Substitutions in an antibody modelled against a CRM domain protein

The target, a CRM domain-containing protein from Verrucomicrobiota: MSDGLNAKLPGPLLRRLKSMGQLLPPTLMIGKQGLSPEFMRSLDAELEGRELVKIKFTAFKAEKKELVKKLALDSSSHLVMRVGNVAVLYRQNSDAAKRRISG

The starting antibody Fv: VH: EVQLVESGGGLVQPDGSLRLSCAVSGYSEDDAYNLNWIRQTPGKGLEWVASVYGNGEITYNPSVKGRITISRDGSKNTFYLQMNSLRAEDTAVYYCAKYEFDVDDELEDVWGQGTLVTVSS VL: DIQLTQSPSSLSASVGDRVTITCRASKSIYYNSFDFLNWYQQKPGRAPKLLIYAADELASGVPSRFSGSGSGTDFTLTISSLQPEDFATYYCQQYVESLSTFGQGTKVEIK

Modelled complex:
């Protein structure tokens, strides 16, 4: 994967991420505090630990389409999918020894 | 409440074509959508056929590659499964299904009633 | 491809019995704290209905007598106290790869 997140994910990898993401349990919630610094730190930690992370909107549901774009940009992750009030983000771990998905 | 209705099944000859429809009602136009086509035969049980994911990305079972495609109308409320070069092994009940978080934010599935495709000479 | 093998193929049990059904995957379906395995119930003439996703998460509206367990390659669906409405065929499904696959099914018959 390139160091910039402008490169698209390889097709086989993206298909696998979407399959897993459809029924991935969410582990982070966007509540009334929104995209607070605390939330963004939690998201960064989840992406480093899990690479594939589902977020659920419990607030800001009307703004979710724009907020997922900002989330992906600010976390340097790929938006794999957004369905209903959930979004799936992917960021390959920068440490090759910690990478858990092979495409 | 989201509801799915399949239609378009019927009897078709080998190498023939058929287009199945999945009409979706109760869907908010604000939501991106996932839709799954799953088929069932008495001998082979359940088999995943194809999926459309929230950003419009589509994946297919390799067993149907090149013969089956998904499309949708411009209104986004009807999805189609175009089936070409049909074979006996394509005989099945075809379901469309989706997954949705309900009002309590628990995951639920919604299925249509199924539509039967029979491929015979 | 990941093959899923269910055991038994069928069983008969009495109301109130504890029933277990197993699903074995040919390859691990574990990734990052989740096992990507679903359980479905299907009654004759009806579409399947999701019971369990991610190996142990109950879907909406599913009675608590249903539970899922296991990790990696070996999974179990448990019905703690079988009810008459639980007569059905049960399927497992993996979705850890883009080619999702199902087990062959287990038919549960109420005596």
């Amino acid at each position: 994967m390139s160091d910039g997140l402008n490169a698209k994910l390889p097709g086989p990898l993206l298909r696998r991420l979407k399959s897993m993401g459809q029924l991935l349990p969410p582990t982070l919630m966007i509540g009334k505090q929104g995209l607070s610094p605390e939330f963004m730190r939690s998201l960064d930690a989840e992406l480093e630990g899990r690479e594939l992370v589902k977020i659920k909107f419990t607030a800001f549901k009307a703004e979710k389409k724009e907020l997922v774009k900002k989330l992906a940009l600010d976390s340097s992750s790929h938006l794999v999918m957004r369905v209903g009030n959930v979004a799936v983000l992917y960021r390959q771990n920068s440490d090759a020894a910690k990478r858990r998905i092979s495409g | 409440e989201v509801q799915l209705v399949e239609s378009g099944g019927g009897l078709v000859q080998p190498d023939g074509s058929l287009r199945l429809s999945c009409a979706v009602s109760g869907y908010s136009e604000d939501d991106a959508y996932n839709l799954n086509w799953i088929r069932q035969t008495p001998g082979k049980g359940l088999e995943w056929v194809a999926s459309v994911y929230g950003n419009g990305e589509i994946t297919y079972n390799p067993s149907v590659k090149g013969r089956i495609t998904i499309s949708r109308d411009g209104s986004k409320n009807t999805f189609y499964l175009q089936m070409n070069s049909l074979r006996a092994e394509d005989t099945a009940v075809y379901y469309c299904a989706k997954y949705e978080f309900d009002v309590d934010d628990e995951l639920e599935d919604v299925w249509g009633q199924g539509t039967l495709v029979t491929v015979s000479s | 491809d990941i093959q899923l093998t269910q055991s038994p193929s069928s069983l008969s049990a009495s109301v109130g019995d504890r029933v277990t059904i197993t699903c074995r995957a040919s390859k691990s379906i574990y990734y990052n704290s989740f096992d990507f395995l679903n359980w479905y119930q299907q009654k004759p003439g009806r579409a399947p209905k999701l019971l369990i996703y991610a190996a142990d998460e109950l879907a909406s509206g599913v009675p608590s007598r249903f539970s899922g367990s296991g990790s990696g390659t070996d999974f179990t669906l448990t019905i703690s106290s079988l009810q008459p409405e639980d007569f059905a065929t049960y399927y497992c499904q993996q979705y850890v790869e883009s080619l999702s696959t199902f087990g062959q099914g287990t038919k549960v018959e109420i005596k």

The site combines a helical stretch from Arg15 to Gln22, the loop from Leu23 to Thr27, and nearby residues such as Arg50, Lys56 and Met81. It offers hydrophobic side chains among many positive charges. Antibody residues carry H: or L: for the heavy or light chain and are numbered sequentially along each; unprefixed residues are the target's. All structures and binding effects here are computed, and none is measured. Each step alters the template, meaning the best design so far.

We begin with H:N36R and H:Y53D. H:Asn36 grazes Gln22, while H:Tyr53 rests against Lys18 and Met81. Modelled with the target, the variant is seemingly a weaker binder. It cannot be placed reliably, so no new contacts can be read. A long, charged arginine may be hard to accommodate beside Gln22.

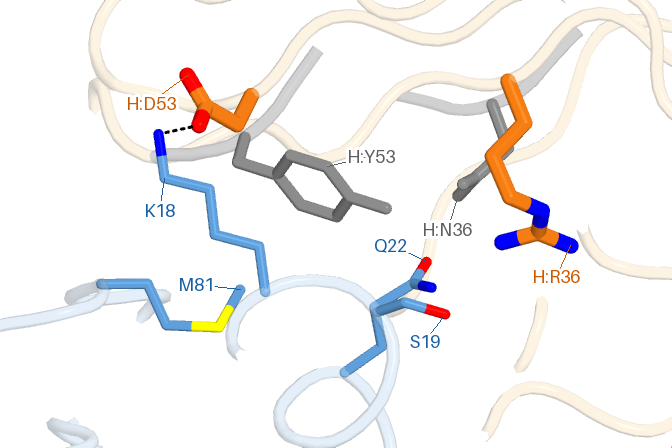
H:Y53D and H:N36R near Lys18, Gln22 and Met81, with old side chains gray, new ones orange and target residues blue. Dashes in these pictures mark polar contacts in a single prediction; the text counts only contacts that most of the models share.

Step two combines H:N36S, H:F101L, H:D105Q and L:S98D. The old residues touch Gln22 (lightly), Val86, Lys56 and Arg15, respectively. The predicted verdict is a large setback. No dependable complex emerges, and the blame cannot be divided among the substitutions.

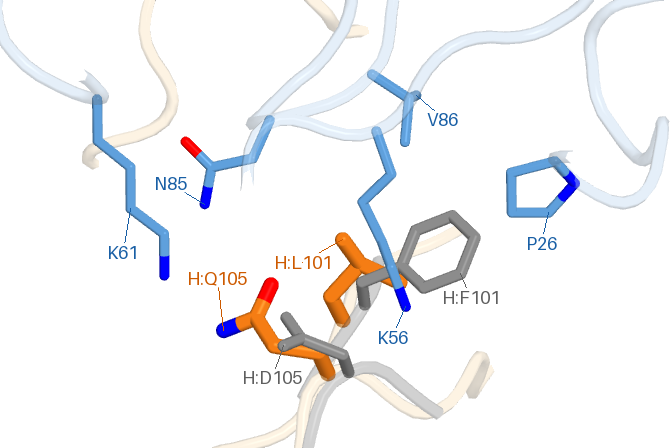
H:D105Q and H:F101L overlaid on the earlier pose, near Lys56, Lys61 and Val86.

Step three is H:Y53D alone, replacing the ring against Lys18 and Met81. The way I see it, this is a predicted gain for binding, and it becomes the template. H:Asp53 forms a salt bridge with Lys18, which apparently outweighs the lost packing in this setting. It also implicates H:N36R in the first step's loss.

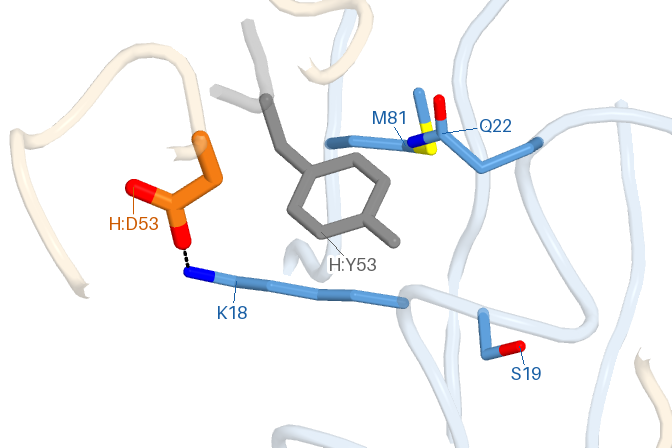
H:Y53D beside Lys18, Ser19, Gln22 and Met81.

Step four pairs H:Y33E with L:V96E. H:Tyr33 lies against Gln22 and Val83; L:Val96 touches Met20 and hydrogen-bonds to Arg16 through its backbone. The computed affinity trails the template's by a wide margin, and the pose is uncertain. Both substitutions put charge against nonpolar surface, a plausible cost even on a positive target.

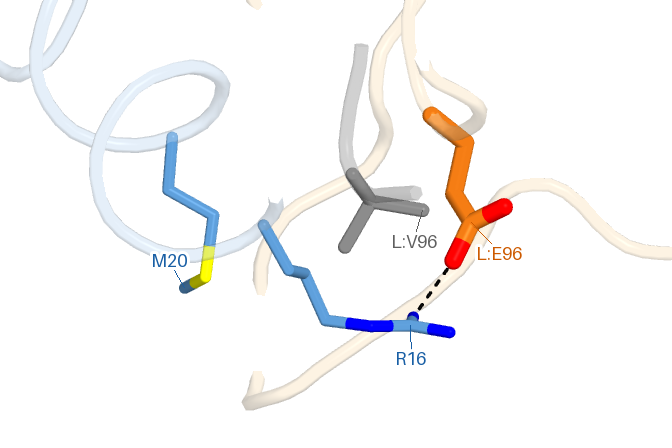
L:V96E beside Arg16 and Met20.

Step five brings H:N34L, L:F34Y, L:F36N and L:Y53F. H:Asn34 contacts Gln22, L:Phe34 covers Leu24, Pro25 and Thr27, L:Phe36 meets Met20 and Leu24, and L:Tyr53 touches Leu23. Assessed for binding, the variant is predicted to hold much less strongly than the template. Its placement is unreliable, perhaps because several rings around the hydrophobic patch change together.

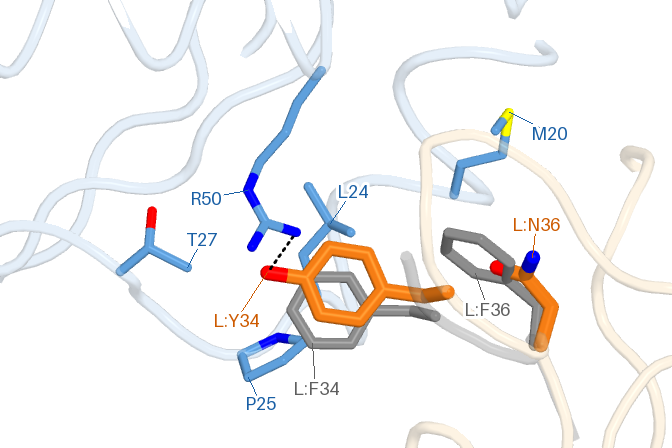
L:F34Y and L:F36N near Met20, Leu24, Pro25, Thr27 and Arg50.

Step six tries H:N34L, H:L107P, L:F36Y and L:E57K. H:Asn34 sits on Gln22, H:Leu107 on Leu23, and L:Phe36 on Met20 and Leu24, while L:Glu57 just reaches Pro25. In the model, this seems a far weaker binder, with no trustworthy pose. Proline could distort the heavy-chain loop and lysine adds positive charge, but neither is tested alone.

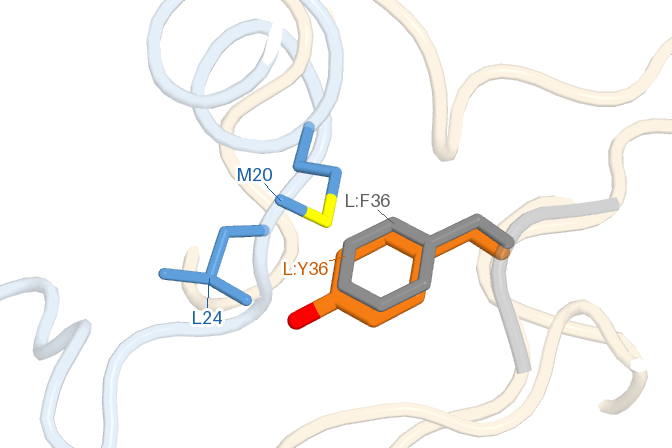
L:F36Y overlaid on the earlier pose, beside Met20 and Leu24.

Step seven isolates L:F36N, at the ring contacting Met20 and Leu24. In short, the prediction is a major setback. This substitution suffices to leave the pose unresolved, and could account for step five. A small polar amide probably cannot replace phenylalanine against these greasy side chains.

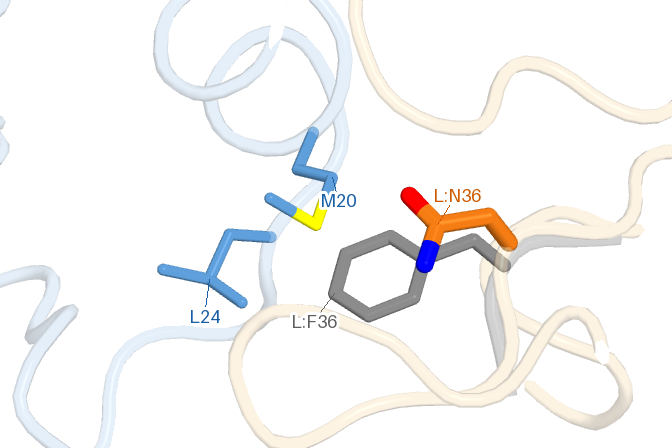
L:F36N overlaid on the earlier pose, next to Met20 and Leu24.

Step eight makes H:D53E and L:V96Y. H:Asp53 holds the salt bridge to Lys18, and L:Val96 contacts Arg16 and Met20. I read the pair as a modelled gain for binding, and both enter the template. H:Glu53 lies against Lys18 without the bridge. L:Tyr96 keeps valine's contacts and adds packing and another hydrogen bond with Arg16. Its broad ring and polar tip make it the likelier contributor, though it is not isolated.

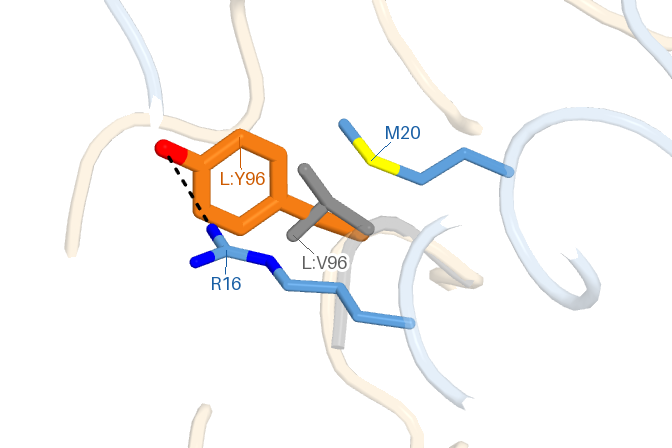
L:V96Y with Arg16 and Met20.

Step nine is H:Y99P with H:D105T. H:Tyr99 leans on Leu23; H:Asp105 contacts Lys56, forms a salt bridge with Lys61 and hydrogen-bonds to Asn85. The expected affinity falls far short of the template's, and the model finds no convincing arrangement. Losing the charge or constraining the loop with proline could each be responsible.

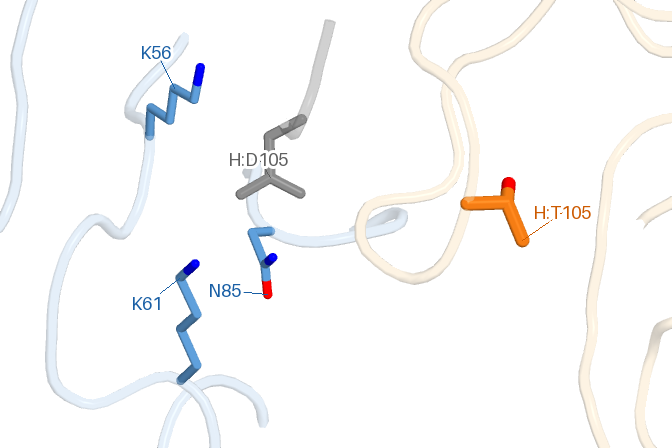
H:D105T overlaid on the earlier pose, near Lys56, Lys61 and Asn85.

Step ten couples H:D105G, at the same aspartate, with L:F34Y, at the ring over Leu24, Pro25 and Thr27. This variant is predicted to bind much less strongly than the template. H:Gly105 only brushes Lys56, losing Lys61 and Asn85. L:Tyr34 gains a hydrogen bond to Arg50, but leaves Thr27, and L:Ser33 loses its own Arg50 bond. New salt bridges from H:Asp30 apparently do not compensate. Every replacement of H:Asp105 accompanies a loss, although always alongside other substitutions.

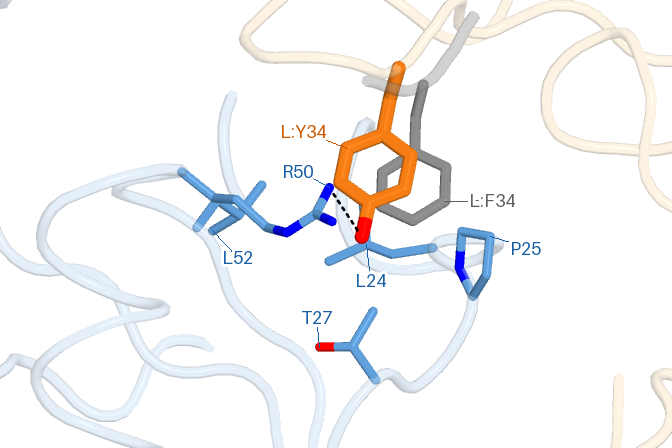
L:F34Y among Leu24, Pro25, Thr27, Arg50 and Leu52.

Step eleven introduces L:Y95M and L:S98G. L:Tyr95 packs against Met20 and Leu23 and hydrogen-bonds with Ser19 and the Leu23 backbone; L:Ser98 bonds to the Arg16 backbone. The modelled variant looks a much weaker binder. The pose shifts: L:Met95 loses Met20 and the Leu23 bond, L:Gly98 bonds to Ser19 instead, and H:Phe101 moves from around Val83 toward Leu23. The lost polar groups may have helped position the antibody on the helix.

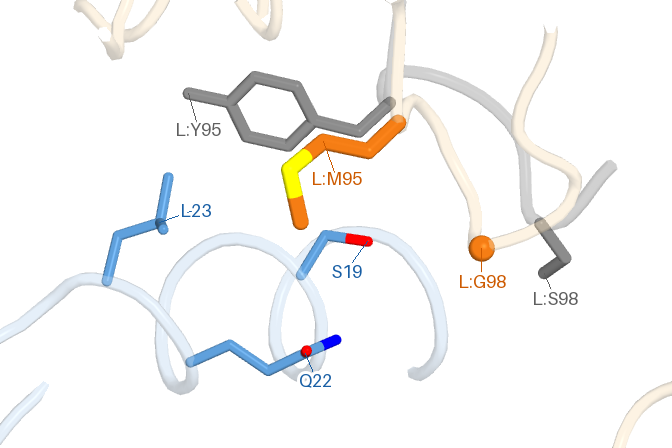
L:Y95M and L:S98G near Ser19, Gln22 and Leu23, with the old binder overlaid on the new pose.

Step twelve combines H:E53Y, H:Y99A, H:V103T and L:Y95Q. H:Glu53 touches Lys18, H:Tyr99 touches Leu23, H:Val103 has no consistent partner, and L:Tyr95 spans Ser19, Met20 and Leu23. The computed result is an improvement, and all four are carried forward. H:Tyr53 packs against Lys18, Gln22 and Met81 and hydrogen-bonds to Gln22. H:Ala99 and H:Thr103 only skim Leu23 and Lys56, respectively.

L:Gln95 keeps Ser19 and Leu23 and adds a bond between its backbone and Met20's. Elsewhere, H:Asn36 bonds to Gln22 and H:Ala32 to the Gly84 backbone, while H:Asp30 trades its Lys65 salt bridge for a backbone bond. Smaller side chains may let the antibody settle closer, but no substitution earns individual credit.

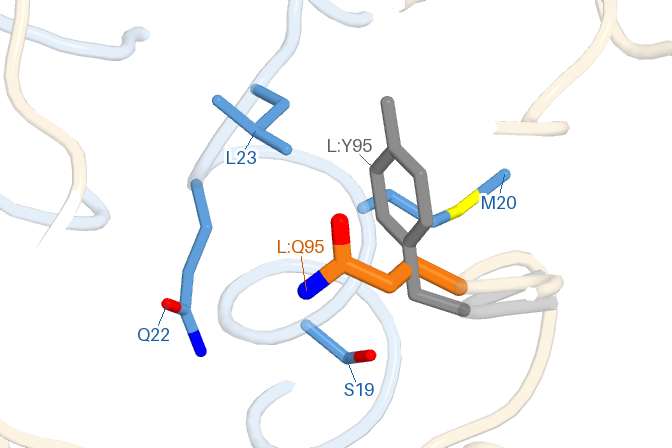
L:Y95Q beside Ser19, Met20, Gln22 and Leu23.

Step thirteen is L:Q95F, at the glutamine contacting Ser19, Met20 and Leu23. To my eye, the prediction is a heavy loss for binding. L:Phe95 retains Ser19 and Leu23, but the pose shifts, and the Met20 bond and H:Asn36's bond to Gln22 disappear. Since tyrosine served in earlier templates and methionine also accompanied a shift, this position may need a polar tip.

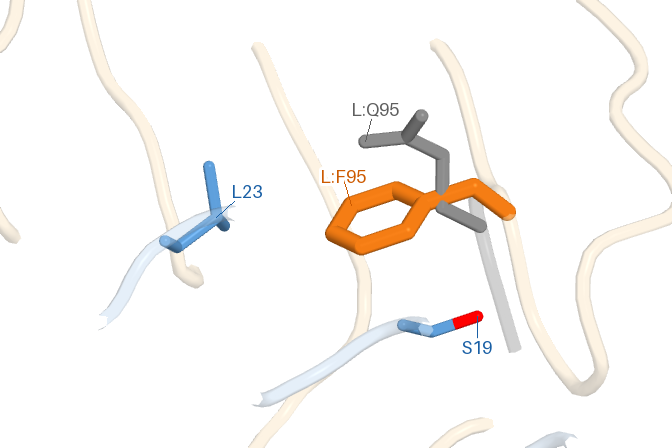
L:Q95F near Ser19 and Leu23, with the old binder overlaid on the new pose.

Step fourteen joins H:G54M to L:S98D. H:Gly54 is only just in touch with Val83, and L:Ser98 rests on Arg15. The predicted affinity lies far below the template's. L:Asp98 gains a salt bridge to Arg15, H:Met54 finds no lasting partner, and H:Asp30 loses its Lys65 bond. These contacts hardly explain so large a drop; the loop may need glycine's flexibility.

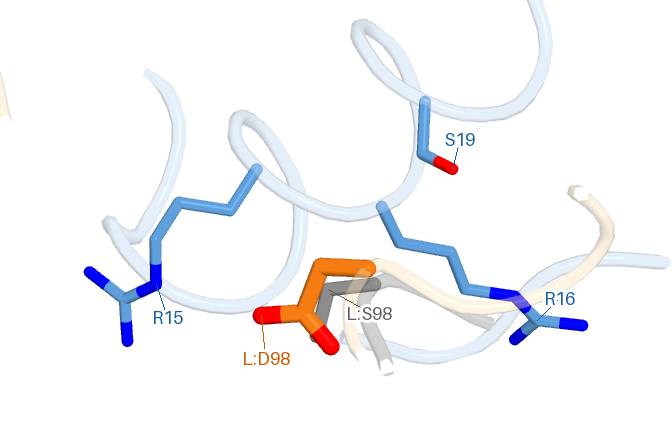
L:S98D near Arg15, Arg16 and Ser19.

Step fifteen makes H:A99F and H:T103V, where the old residues lightly touch Leu23 and Lys56. Binding is computed to be much weaker than the template's. H:Phe99 packs against Leu23 and H:Val103 still grazes Lys56, but the bonds from H:Ala32 to Gly84 and H:Tyr53 to Gln22 vanish. A ring may no longer fit this arrangement, although tyrosine sat here earlier and the valine could also contribute.

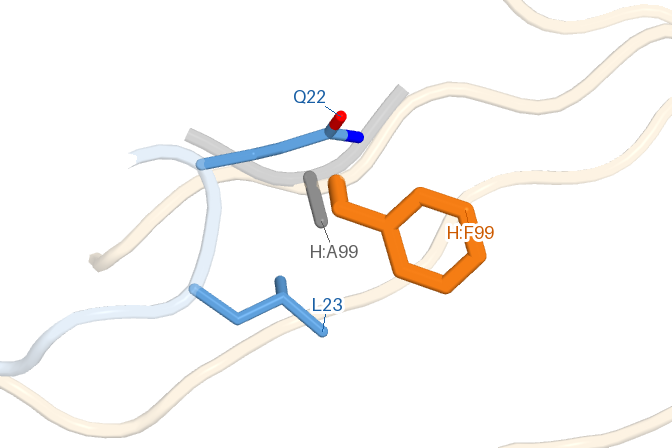
H:A99F beside Gln22 and Leu23.

Step sixteen pairs H:T103V with H:L107I, at the threonine near Lys56 and the leucine against Leu23. The modelled outcome is a large setback, with no reliable pose. Both steps restoring H:Val103 lose, hinting that this template prefers threonine's hydroxyl, though isoleucine's different branching could also disturb the packing.

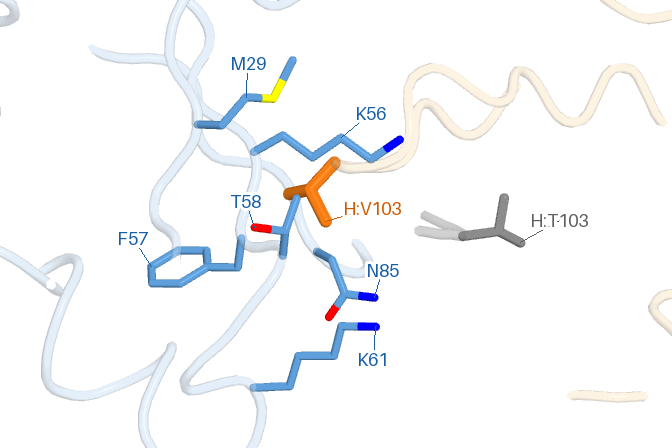
H:T103V overlaid on the earlier pose, near Lys56, Thr58, Lys61 and Asn85.

The best design is therefore step twelve's: VH: EVQLVESGGGLVQPDGSLRLSCAVSGYSEDDAYNLNWIRQTPGKGLEWVASVYGNGEITYNPSVKGRITISRDGSKNTFYLQMNSLRAEDTAVYYCAKAEFDTDDELEDVWGQGTLVTVSS VL: DIQLTQSPSSLSASVGDRVTITCRASKSIYYNSFDFLNWYQQKPGRAPKLLIYAADELASGVPSRFSGSGSGTDFTLTISSLQPEDFATYYCQQQYESLSTFGQGTKVEIK

It differs from the start by H:Y99A, H:V103T, L:Y95Q and L:V96Y, with H:Tyr53 restored. It is predicted to bind far better than the start, with a confidently modelled interface.

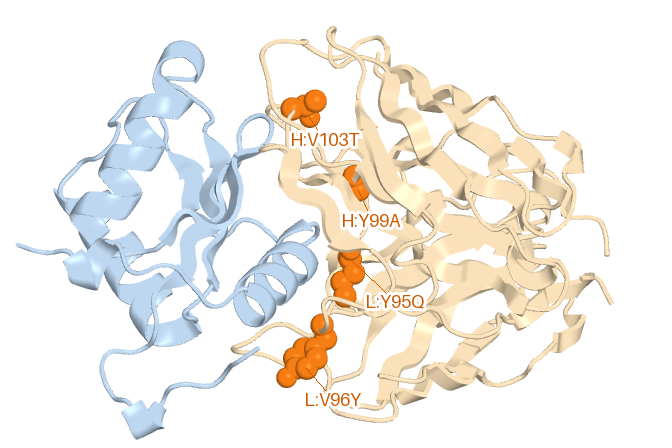
The final complex, target pale blue and antibody pale orange, with side chains that differ from the start as orange spheres.

The predictions favor hydrophobic cover for Met20 and the Leu23 to Pro25 loop. L:Phe36 has the clearest support, joined by L:Phe34, H:Phe101 and H:Leu107, with L:Tyr31 reaching from Met20 to Arg100 and Ile101. Along the helix they favor side chains that both pack and hydrogen-bond: L:Tyr96 at Arg16 and H:Tyr53 at Lys18 and Gln22, where aspartate also helps in an earlier setting. Polar L:Gln95 and H:Asn36 complete that face, and the best design pairs small H:Ala99 with H:Thr103.

The models argue against asparagine at L:36, phenylalanine at L:95 and arginine at H:36, and more tentatively against removing H:Asp105 or putting proline in its loop. Acidic partners suit Lys18 and Lys64, but a new salt bridge is no guarantee of better predicted binding.